# Tuning a nanobody against MgrA

Target, the HTH-type transcriptional regulator MgrA: MELNSYFTDIYYYLHPTHEQTISHQSVRILQMIQKEDDVTVSFVSVALKISHNTASEHIKKLVKNGWIIKNRSEQDQRKVYLELTSAGIAVLKENTELDELKLQKALNKLKEDEKTQVIQAFRLLSEAAK

Starting nanobody, numbered sequentially along its chain: QVQLQESGGGLVQAGGSLRLSCAASGRTISDFVLGWYRQAPGKERELVATIGTGGDTYYADSVRGRFTIARDNAKNTVYLQMNSLNPEDTAVYYCNAITVDDDTVDGIQYWGQGTQVTVSS

Backbone model:
Amino acid sequence: MELNSYFTDIYYYLHPTHEQTISHQSVRILQMIQKEDDVTVSFVSVALKISHNTASEHIKKLVKNGWIIKNRSEQDQRKVYLELTSAGIAVLKENTELDELKLQKALNKLKEDEKTQVIQAFRLLSEAAK
Amino acid sequence: QVQLQESGGGLVQAGGSLRLSCAASGRTISDFVLGWYRQAPGKERELVATIGTGGDTYYADSVRGRFTIARDNAKNTVYLQMNSLNPEDTAVYYCNAITVDDDTVDGIQYWGQGTQVTVSS
């Protein structure tokens, strides 16, 4: 599919130059908390197809790193949800987004109307993907 | 109750170094994830570095290789060694601490008042 070819080009040329390694599992969990509502340990266990104990161990490590915190639901105080800290948001951005400088440099090669077309095309696909 | 006090900021020439300190009082820092954040004029506060209770560190891409975070539990202090400073590092630097007890829900964050770092060209 032609769109996939363009996507892989974009990622290859514009991805962050990142020397620090965080685990793939950590990124998936942080992104899940960012993208979904009311993420619990059980939610993570189901989504990743891992045991509840294994999910709990991953979450404990993320808490110890200071990337997430646990919050009690105001509506049902027996439920504990996961929330990103400021550090967690920053870590996730650096590990999931295109490099800001590289992206800006690429966009600056475009005419203004071409830049607008690119932004609108990404917006359309982003909305359709939800 | 924890109080955090930053020190060590000031004016430095580009290429220079500074060491920031953050002294904690009220509790020992051994149970905390510690961090440094910074805020330049007209910009949002951004992460600089964190150090977990087990010593694992994370650095923002903009400072990796130049800045080092370290904790000294005996002195109840966290440090930020800043090398190869450039004008883009000019900001107020804030110390941050988060409690990370296995039994803790609704974790508590503490912030210092900040210390100014100015890097001249």

However plausible, all structures and binding effects here are computed, not measured.

## Mutant 1

Problem: The starting nanobody, our initial reference, receives p.Tyr58Asn (CDR2) and p.Val105Ser (CDR3). Tyr58 nestles among target His18, Gln20, Ile22, Trp67 and Val91 and hydrogen-bonds to Glu94; Val105 touches target Lys70, Asn71 and Arg72. Is MgrA held more firmly?

Solution: No, far less firmly, by prediction. No reliable pose emerges. Losing the aromatic ring is a likely cause, though neither mutation is isolated.

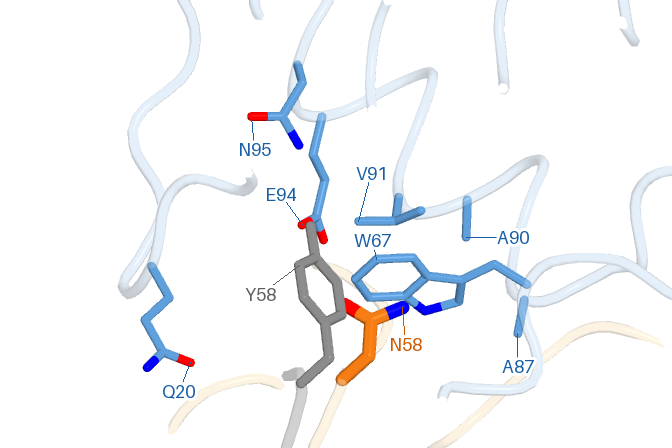
Binder p.Tyr58Asn near target Trp67, Val91 and Glu94, with the old side chain gray, the new one orange and target residues blue. These views use one predicted model apiece and draw its polar contacts as dashes; the description keeps to bonds found in a majority of the models.

## Mutant 2

Problem: In CDR2, Gly52 grazes target Lys64, and Tyr59 grazes target Gln20 and Glu94. Do p.Gly52Asp and p.Tyr59Asn compromise recognition?

Solution: Yes, predicted recognition suffers. The pose is uncertain, and those faint original contacts do not explain the loss.

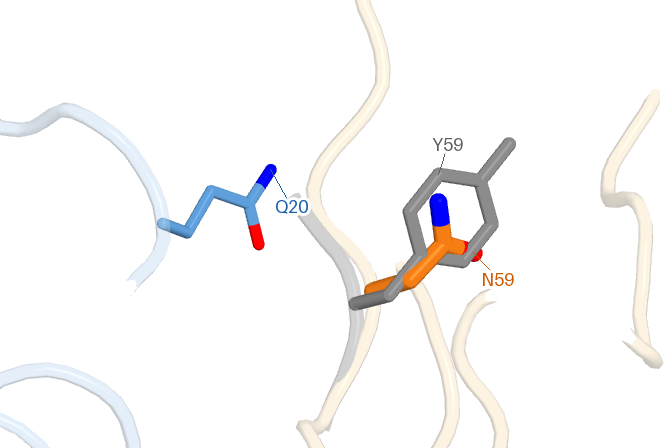
Binder p.Tyr59Asn beside target Gln20.

## Mutant 3

Problem: Thr53 (CDR2) brushes target Lys64, while Asp106 (CDR3) hydrogen-bonds to the target backbone at Lys70 and Arg72. Is binding better after p.Thr53Val and p.Asp106Phe?

Solution: Not better; predicted binding is about unchanged, and the reference stays. Val53 gains a backbone hydrogen bond with target Lys64, while Phe106 trades hydrogen bonding for packing against target Asn71 and Arg72, which binder Val105 leaves. Gains and losses may cancel.

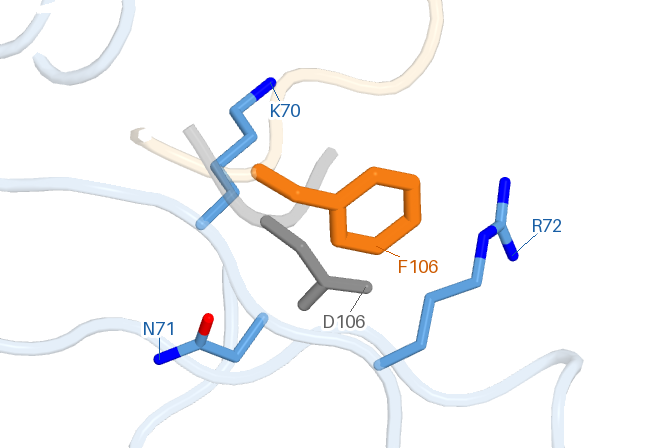
Binder p.Asp106Phe with target Lys70, Asn71 and Arg72.

## Mutant 4

Problem: Binder Tyr58 lies against target Ile22, Trp67 and Val91 and hydrogen-bonds to Glu94. Does p.Tyr58Met alone weaken or strengthen binding?

Solution: It weakens predicted binding, leaving no dependable pose. A flexible hydrophobic chain apparently cannot replace a flat ring tipped with a hydroxyl.

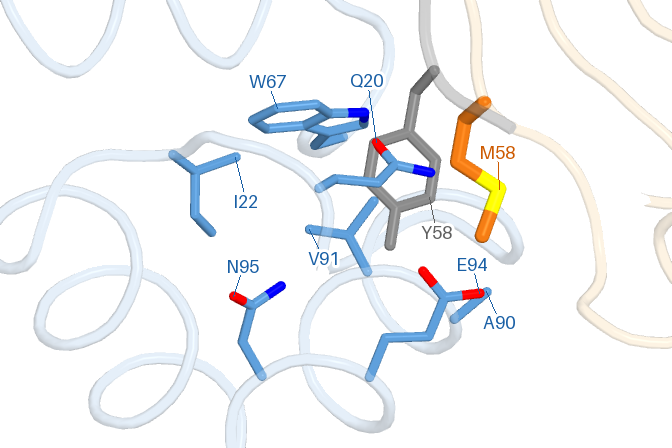
Binder p.Tyr58Met among target Ile22, Trp67, Val91 and Glu94.

## Mutant 5

Problem: In CDR3, Asp102 forms a salt bridge with target Lys60, and Val105 touches target Lys70 through Arg72. Classify binding after p.Asp102Met and p.Val105Thr as increased, decreased or unchanged.

Solution: Roughly unchanged, as modelled, so neither is kept. Met102 meets target Lys60, Val63 and Lys70, and Thr105 hydrogen-bonds to target Arg72. These contacts may offset the lost salt bridge.

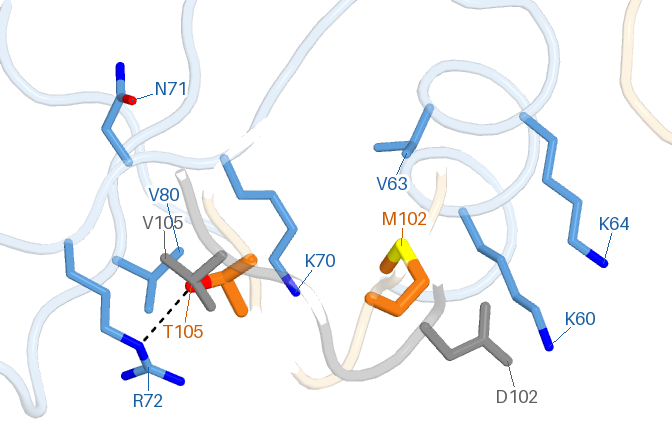
Binder p.Asp102Met and p.Val105Thr near target Lys60, Val63, Lys70 and Arg72.

## Mutant 6

Problem: Neither Gly54 (CDR2) nor Gln109 (CDR3) contacts the target steadily. Could you say whether p.Gly54Asp and p.Gln109Glu improve affinity?

Solution: Yes, predicted affinity improves, and this becomes the reference. Asp54 and binder Asp56 form salt bridges with target Lys61. Glu109 hydrogen-bonds to target Ser86, which framework Trp111 now touches. The new carboxylates seem to find complementary partners, though their separate contributions are unknown.

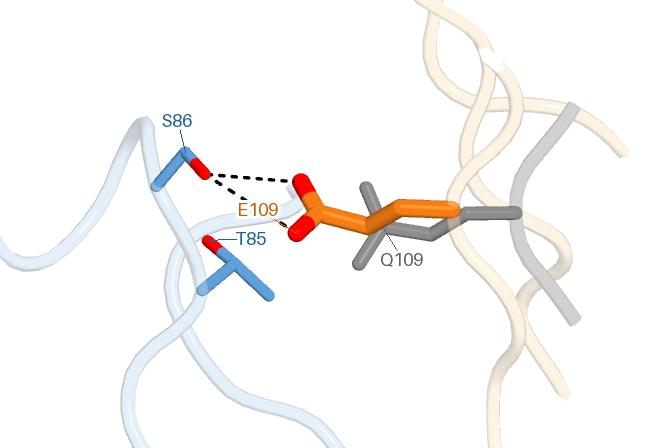
Binder p.Gln109Glu beside target Thr85 and Ser86.

## Mutant 7

Problem: Binder Tyr58 keeps most of its packing and now hydrogen-bonds to target Glu94 and Asn95; binder Tyr59 skims target Gln20 and Glu94. Do p.Tyr58Glu and p.Tyr59Pro leave MgrA bound more firmly?

Solution: No, far less firmly in the model, with no trustworthy pose. Glutamate may be repelled by target Glu94, and proline may distort the binder's strand.

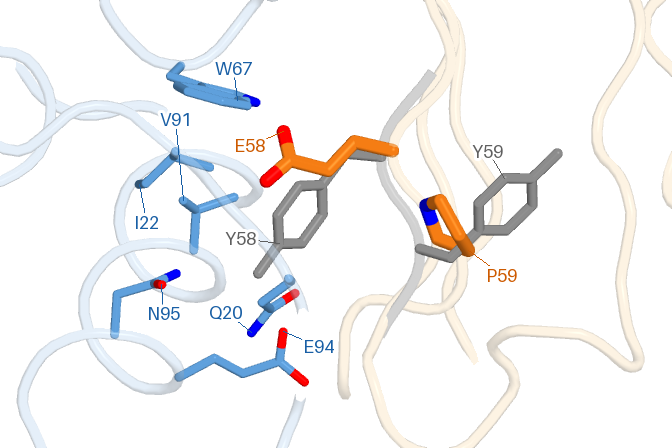
Binder p.Tyr58Glu and p.Tyr59Pro, laid onto the reference pose, near target Gln20, Trp67 and Glu94.

## Mutant 8

Problem: Val33 (CDR1) rests against target Asn65 and Gly66, and binder Glu109 hydrogen-bonds to target Ser86. Do p.Val33Ile and p.Glu109Leu compromise recognition?

Solution: Yes, computed recognition falls sharply, and no pose is convincing. Isoleucine may crowd the target, and leucine's side chain cannot hydrogen-bond; either could be responsible.

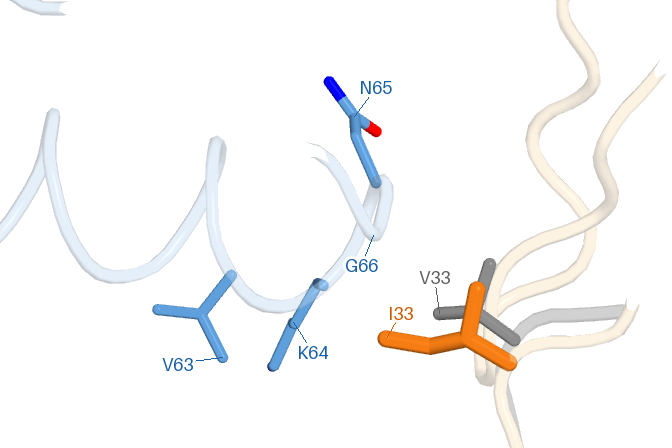
Binder p.Val33Ile near target Lys64, Asn65 and Gly66.

## Mutant 9

Problem: Binder Thr53 brushes target Lys64, and Ile98 (CDR3) leans on target Thr85. Is binding better after p.Thr53Ile and p.Ile98Val, or not?

Solution: Better, by prediction, and both join the reference. Ile53 has no steady contact, while Val98 still touches target Thr85. Binder Gly107 gains a backbone hydrogen bond with target Lys70, and binder Val100 reaches target Lys64. Perhaps CDR3 settles closer, but neither mutation can be credited alone.

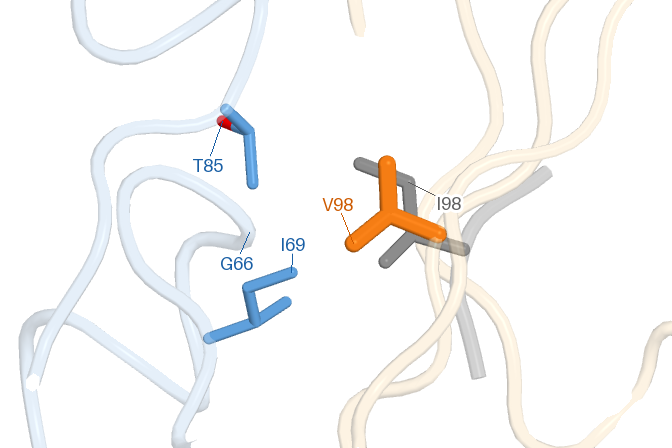
Binder p.Ile98Val with target Gly66, Ile69 and Thr85.

## Mutant 10

Problem: Thr50 (CDR2) just reaches target Ala87. Binder Glu109 touches target Thr85 and hydrogen-bonds to the side chain and backbone of target Ser86. Do p.Thr50Ser and p.Glu109Tyr weaken or strengthen binding?

Solution: They greatly weaken predicted binding, and the pose is unresolved. As in mutant 8, losing Glu109 is a plausible but unisolated cause.

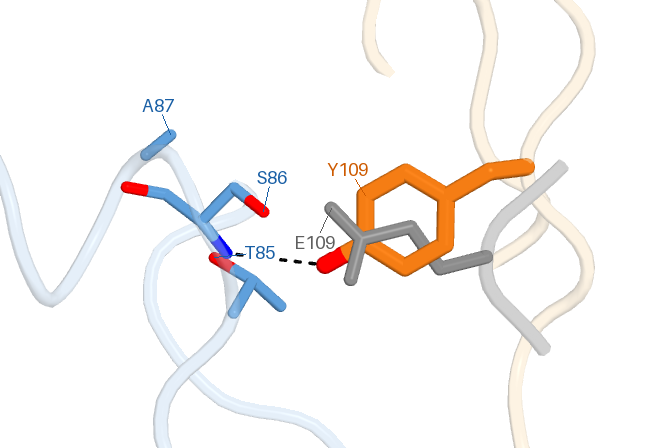
Binder p.Glu109Tyr beside target Thr85, Ser86 and Ala87.

## Mutant 11

Problem: Binder Thr50 grazes target Ala87, and Val100 (CDR3) sits against target Val63 and Lys64. Classify binding after p.Thr50Leu and p.Val100Ile as increased, decreased or unchanged.

Solution: Decreased, as computed. Leu50 presses against target Ala87, and Ile100 keeps valine's partners. These contacts do not explain the decline, although the added bulk may fit poorly.

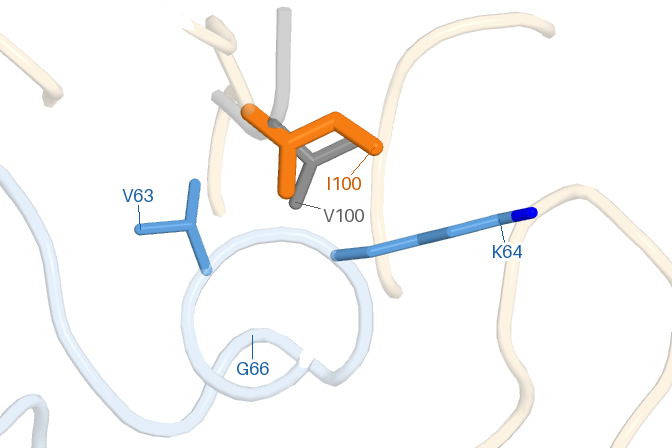
Binder p.Val100Ile near target Val63, Lys64 and Gly66.

## Mutant 12

Problem: Binder Val33 rests against target Asn65 and Gly66. Can you tell whether p.Val33Ala improves affinity?

Solution: Yes, predicted affinity improves greatly, making this the reference. Ala33 only skims target Lys64 through Gly66, but binder Thr50 now hydrogen-bonds to target Trp67, binder Ile53 gains a backbone hydrogen bond with target Lys64, and framework Tyr37 packs against target Ala87. Removing bulk probably lets the surrounding surface seat better.

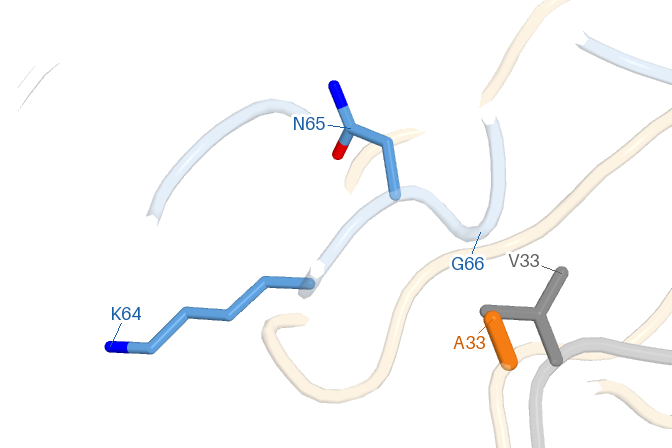
Binder p.Val33Ala with target Lys64, Asn65 and Gly66.

## Mutant 13

Problem: Binder Gly52 lightly touches target Lys64 and Asn65; binder Asp106 contacts target Asn71 and hydrogen-bonds to the Arg72 backbone. Do p.Gly52Asp and p.Asp106Leu leave MgrA held more firmly?

Solution: No, less firmly, by prediction. Asp52 forms a salt bridge with target Lys61, but Leu106 makes little contact, and binder Thr50 and Ile53 lose their hydrogen bonds. Together with mutant 2, this suggests, without proving, that position 52 has little room.

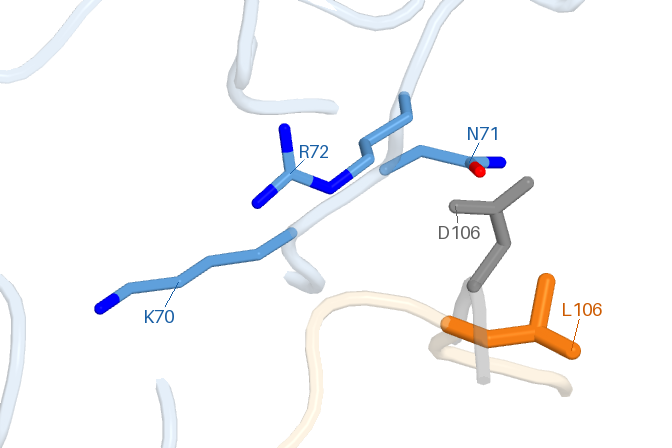
Binder p.Asp106Leu near target Lys70, Asn71 and Arg72.

## Mutant 14

Problem: In the current reference, Asp54 forms a salt bridge with target Lys64. Does p.Asp54Glu compromise recognition?

Solution: No, modelled recognition is essentially unaffected, and Asp54 stays. The longer Glu54 bridges to both target Lys61 and Lys64, so charge seems to matter more than reach.

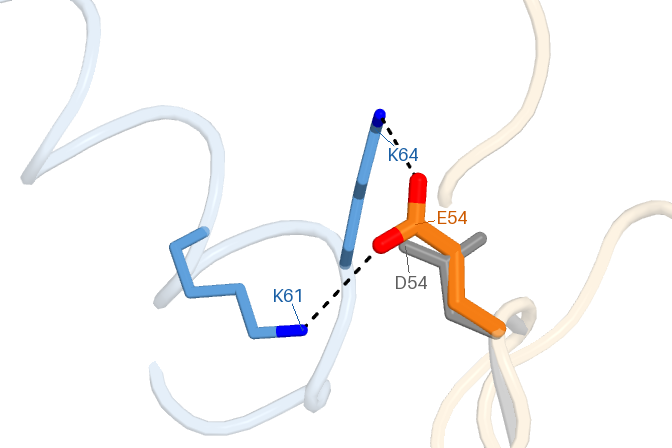
Binder p.Asp54Glu with target Lys61 and Lys64.

## Mutant 15

Problem: Binder Tyr58 touches target Gln20, Ile22, Trp67 and Val91 and hydrogen-bonds to Glu94 and Asn95; binder Asp106 engages target Asn71 and Arg72. Is binding better after p.Tyr58Asp and p.Asp106Ser?

Solution: No, it is predicted to be worse. Ser106 keeps aspartate's partners. Asp58 touches target Trp67 and hydrogen-bonds to Thr21, but its reduced packing and negative charge beside target Glu94 are the likelier problem.

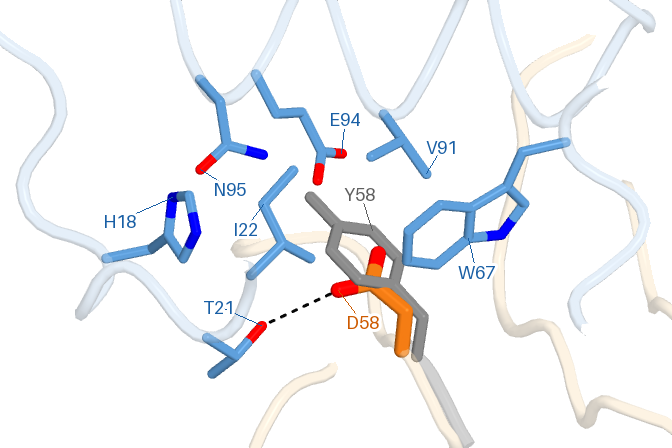
Binder p.Tyr58Asp among target Thr21, Trp67 and Glu94.

## Mutant 16

Problem: Binder Ala33 skims target Lys64 through Gly66, and binder Tyr58 occupies the target patch around Trp67 and Glu94. Do p.Ala33Val and p.Tyr58Arg weaken or strengthen binding?

Solution: They weaken computed binding. Val33 meets target Gly66, and the contacts gained in mutant 12 vanish. Arg58 touches target Trp67 and hydrogen-bonds to Gln20 instead of Glu94 and Asn95. Restoring valine could alone explain the drop, so arginine's share is unclear.

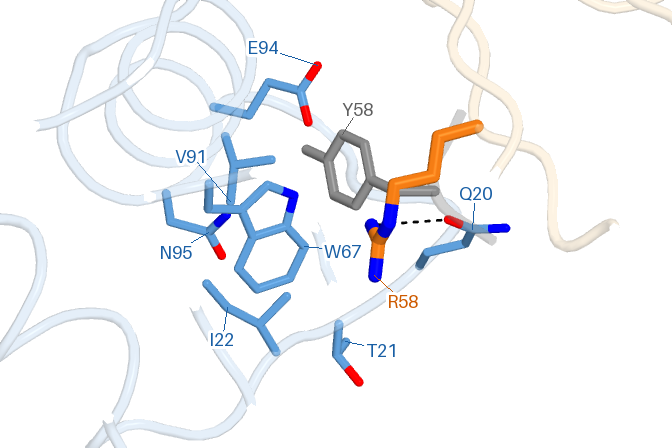
Binder p.Tyr58Arg near target Gln20, Trp67 and Glu94.

## Mutant 17

Problem: Binder Ile53 lies against target Lys64, and their backbones hydrogen-bond. Classify binding after p.Ile53Asp as increased, decreased or unchanged.

Solution: About unchanged, by prediction, so Ile53 stays. Asp53 keeps those contacts and adds a salt bridge to target Lys64, while binder Asp54 switches to target Lys61. The extra acid may merely reshuffle charge pairs.

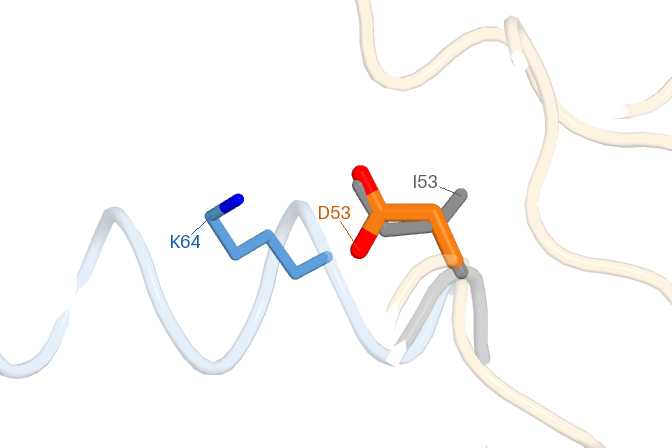
Binder p.Ile53Asp beside target Lys64.

## Mutant 18

Problem: Binder Tyr59 has only glancing contact with target Gln20 and Glu94. Would you say p.Tyr59Thr improves affinity?

Solution: No, predicted affinity is about steady, and the reference stands. Thr59 just brushes target Glu94, suggesting that this ring contributes little to binding.

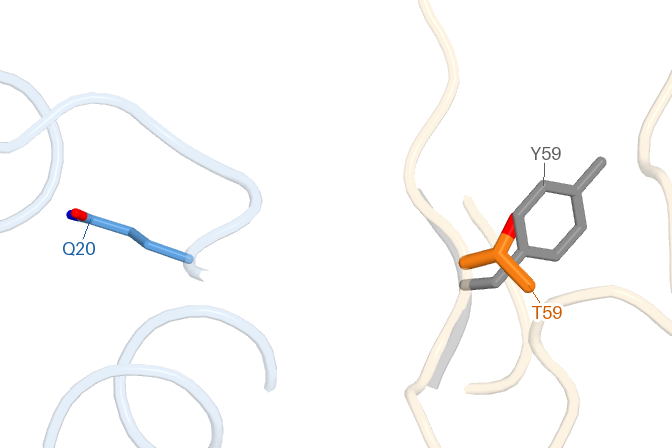
Binder p.Tyr59Thr beside target Gln20.

## What MgrA wants from a binder

The best design is mutant 12, predicted to bind far better than the start. It carries p.Val33Ala, p.Thr53Ile, p.Gly54Asp, p.Ile98Val and p.Gln109Glu.

Final sequence: QVQLQESGGGLVQAGGSLRLSCAASGRTISDFALGWYRQAPGKERELVATIGIDGDTYYADSVRGRFTIARDNAKNTVYLQMNSLNPEDTAVYYCNAVTVDDDTVDGIEYWGQGTQVTVSS

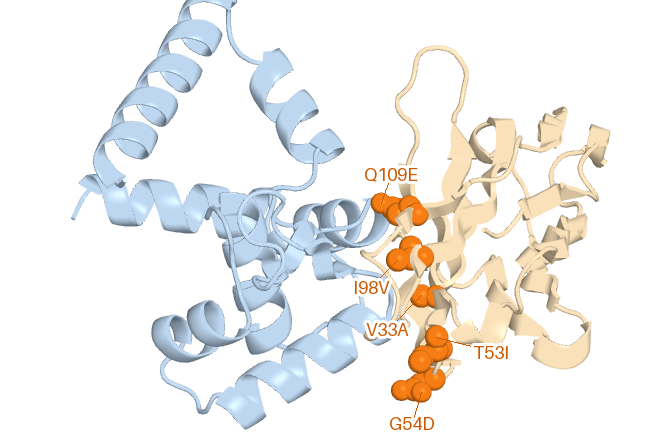
The final complex, with the target pale blue, the binder pale orange and side chains that differ from the start as orange spheres.

The predictions favor tyrosine at binder position 58, its ring against target Ile22, Trp67 and Val91 and its hydroxyl toward Glu94 and Asn95. They favor a small alanine at 33, which appears to let binder Tyr37, Thr50 and Ile53 engage. On evidence mostly from paired mutations, they also favor an acid at 54 near target Lys61 and Lys64, glutamate at 109 against target Ser86, and valine at 98 beside target Thr85.

Binder positions 53, 59, 102, 105 and 106 tolerate some change. The predictions argue against replacing Tyr58 or enlarging Ala33 and, less certainly, against losing Glu109, putting aspartate at 52, or adding bulk at 50 and 100 together.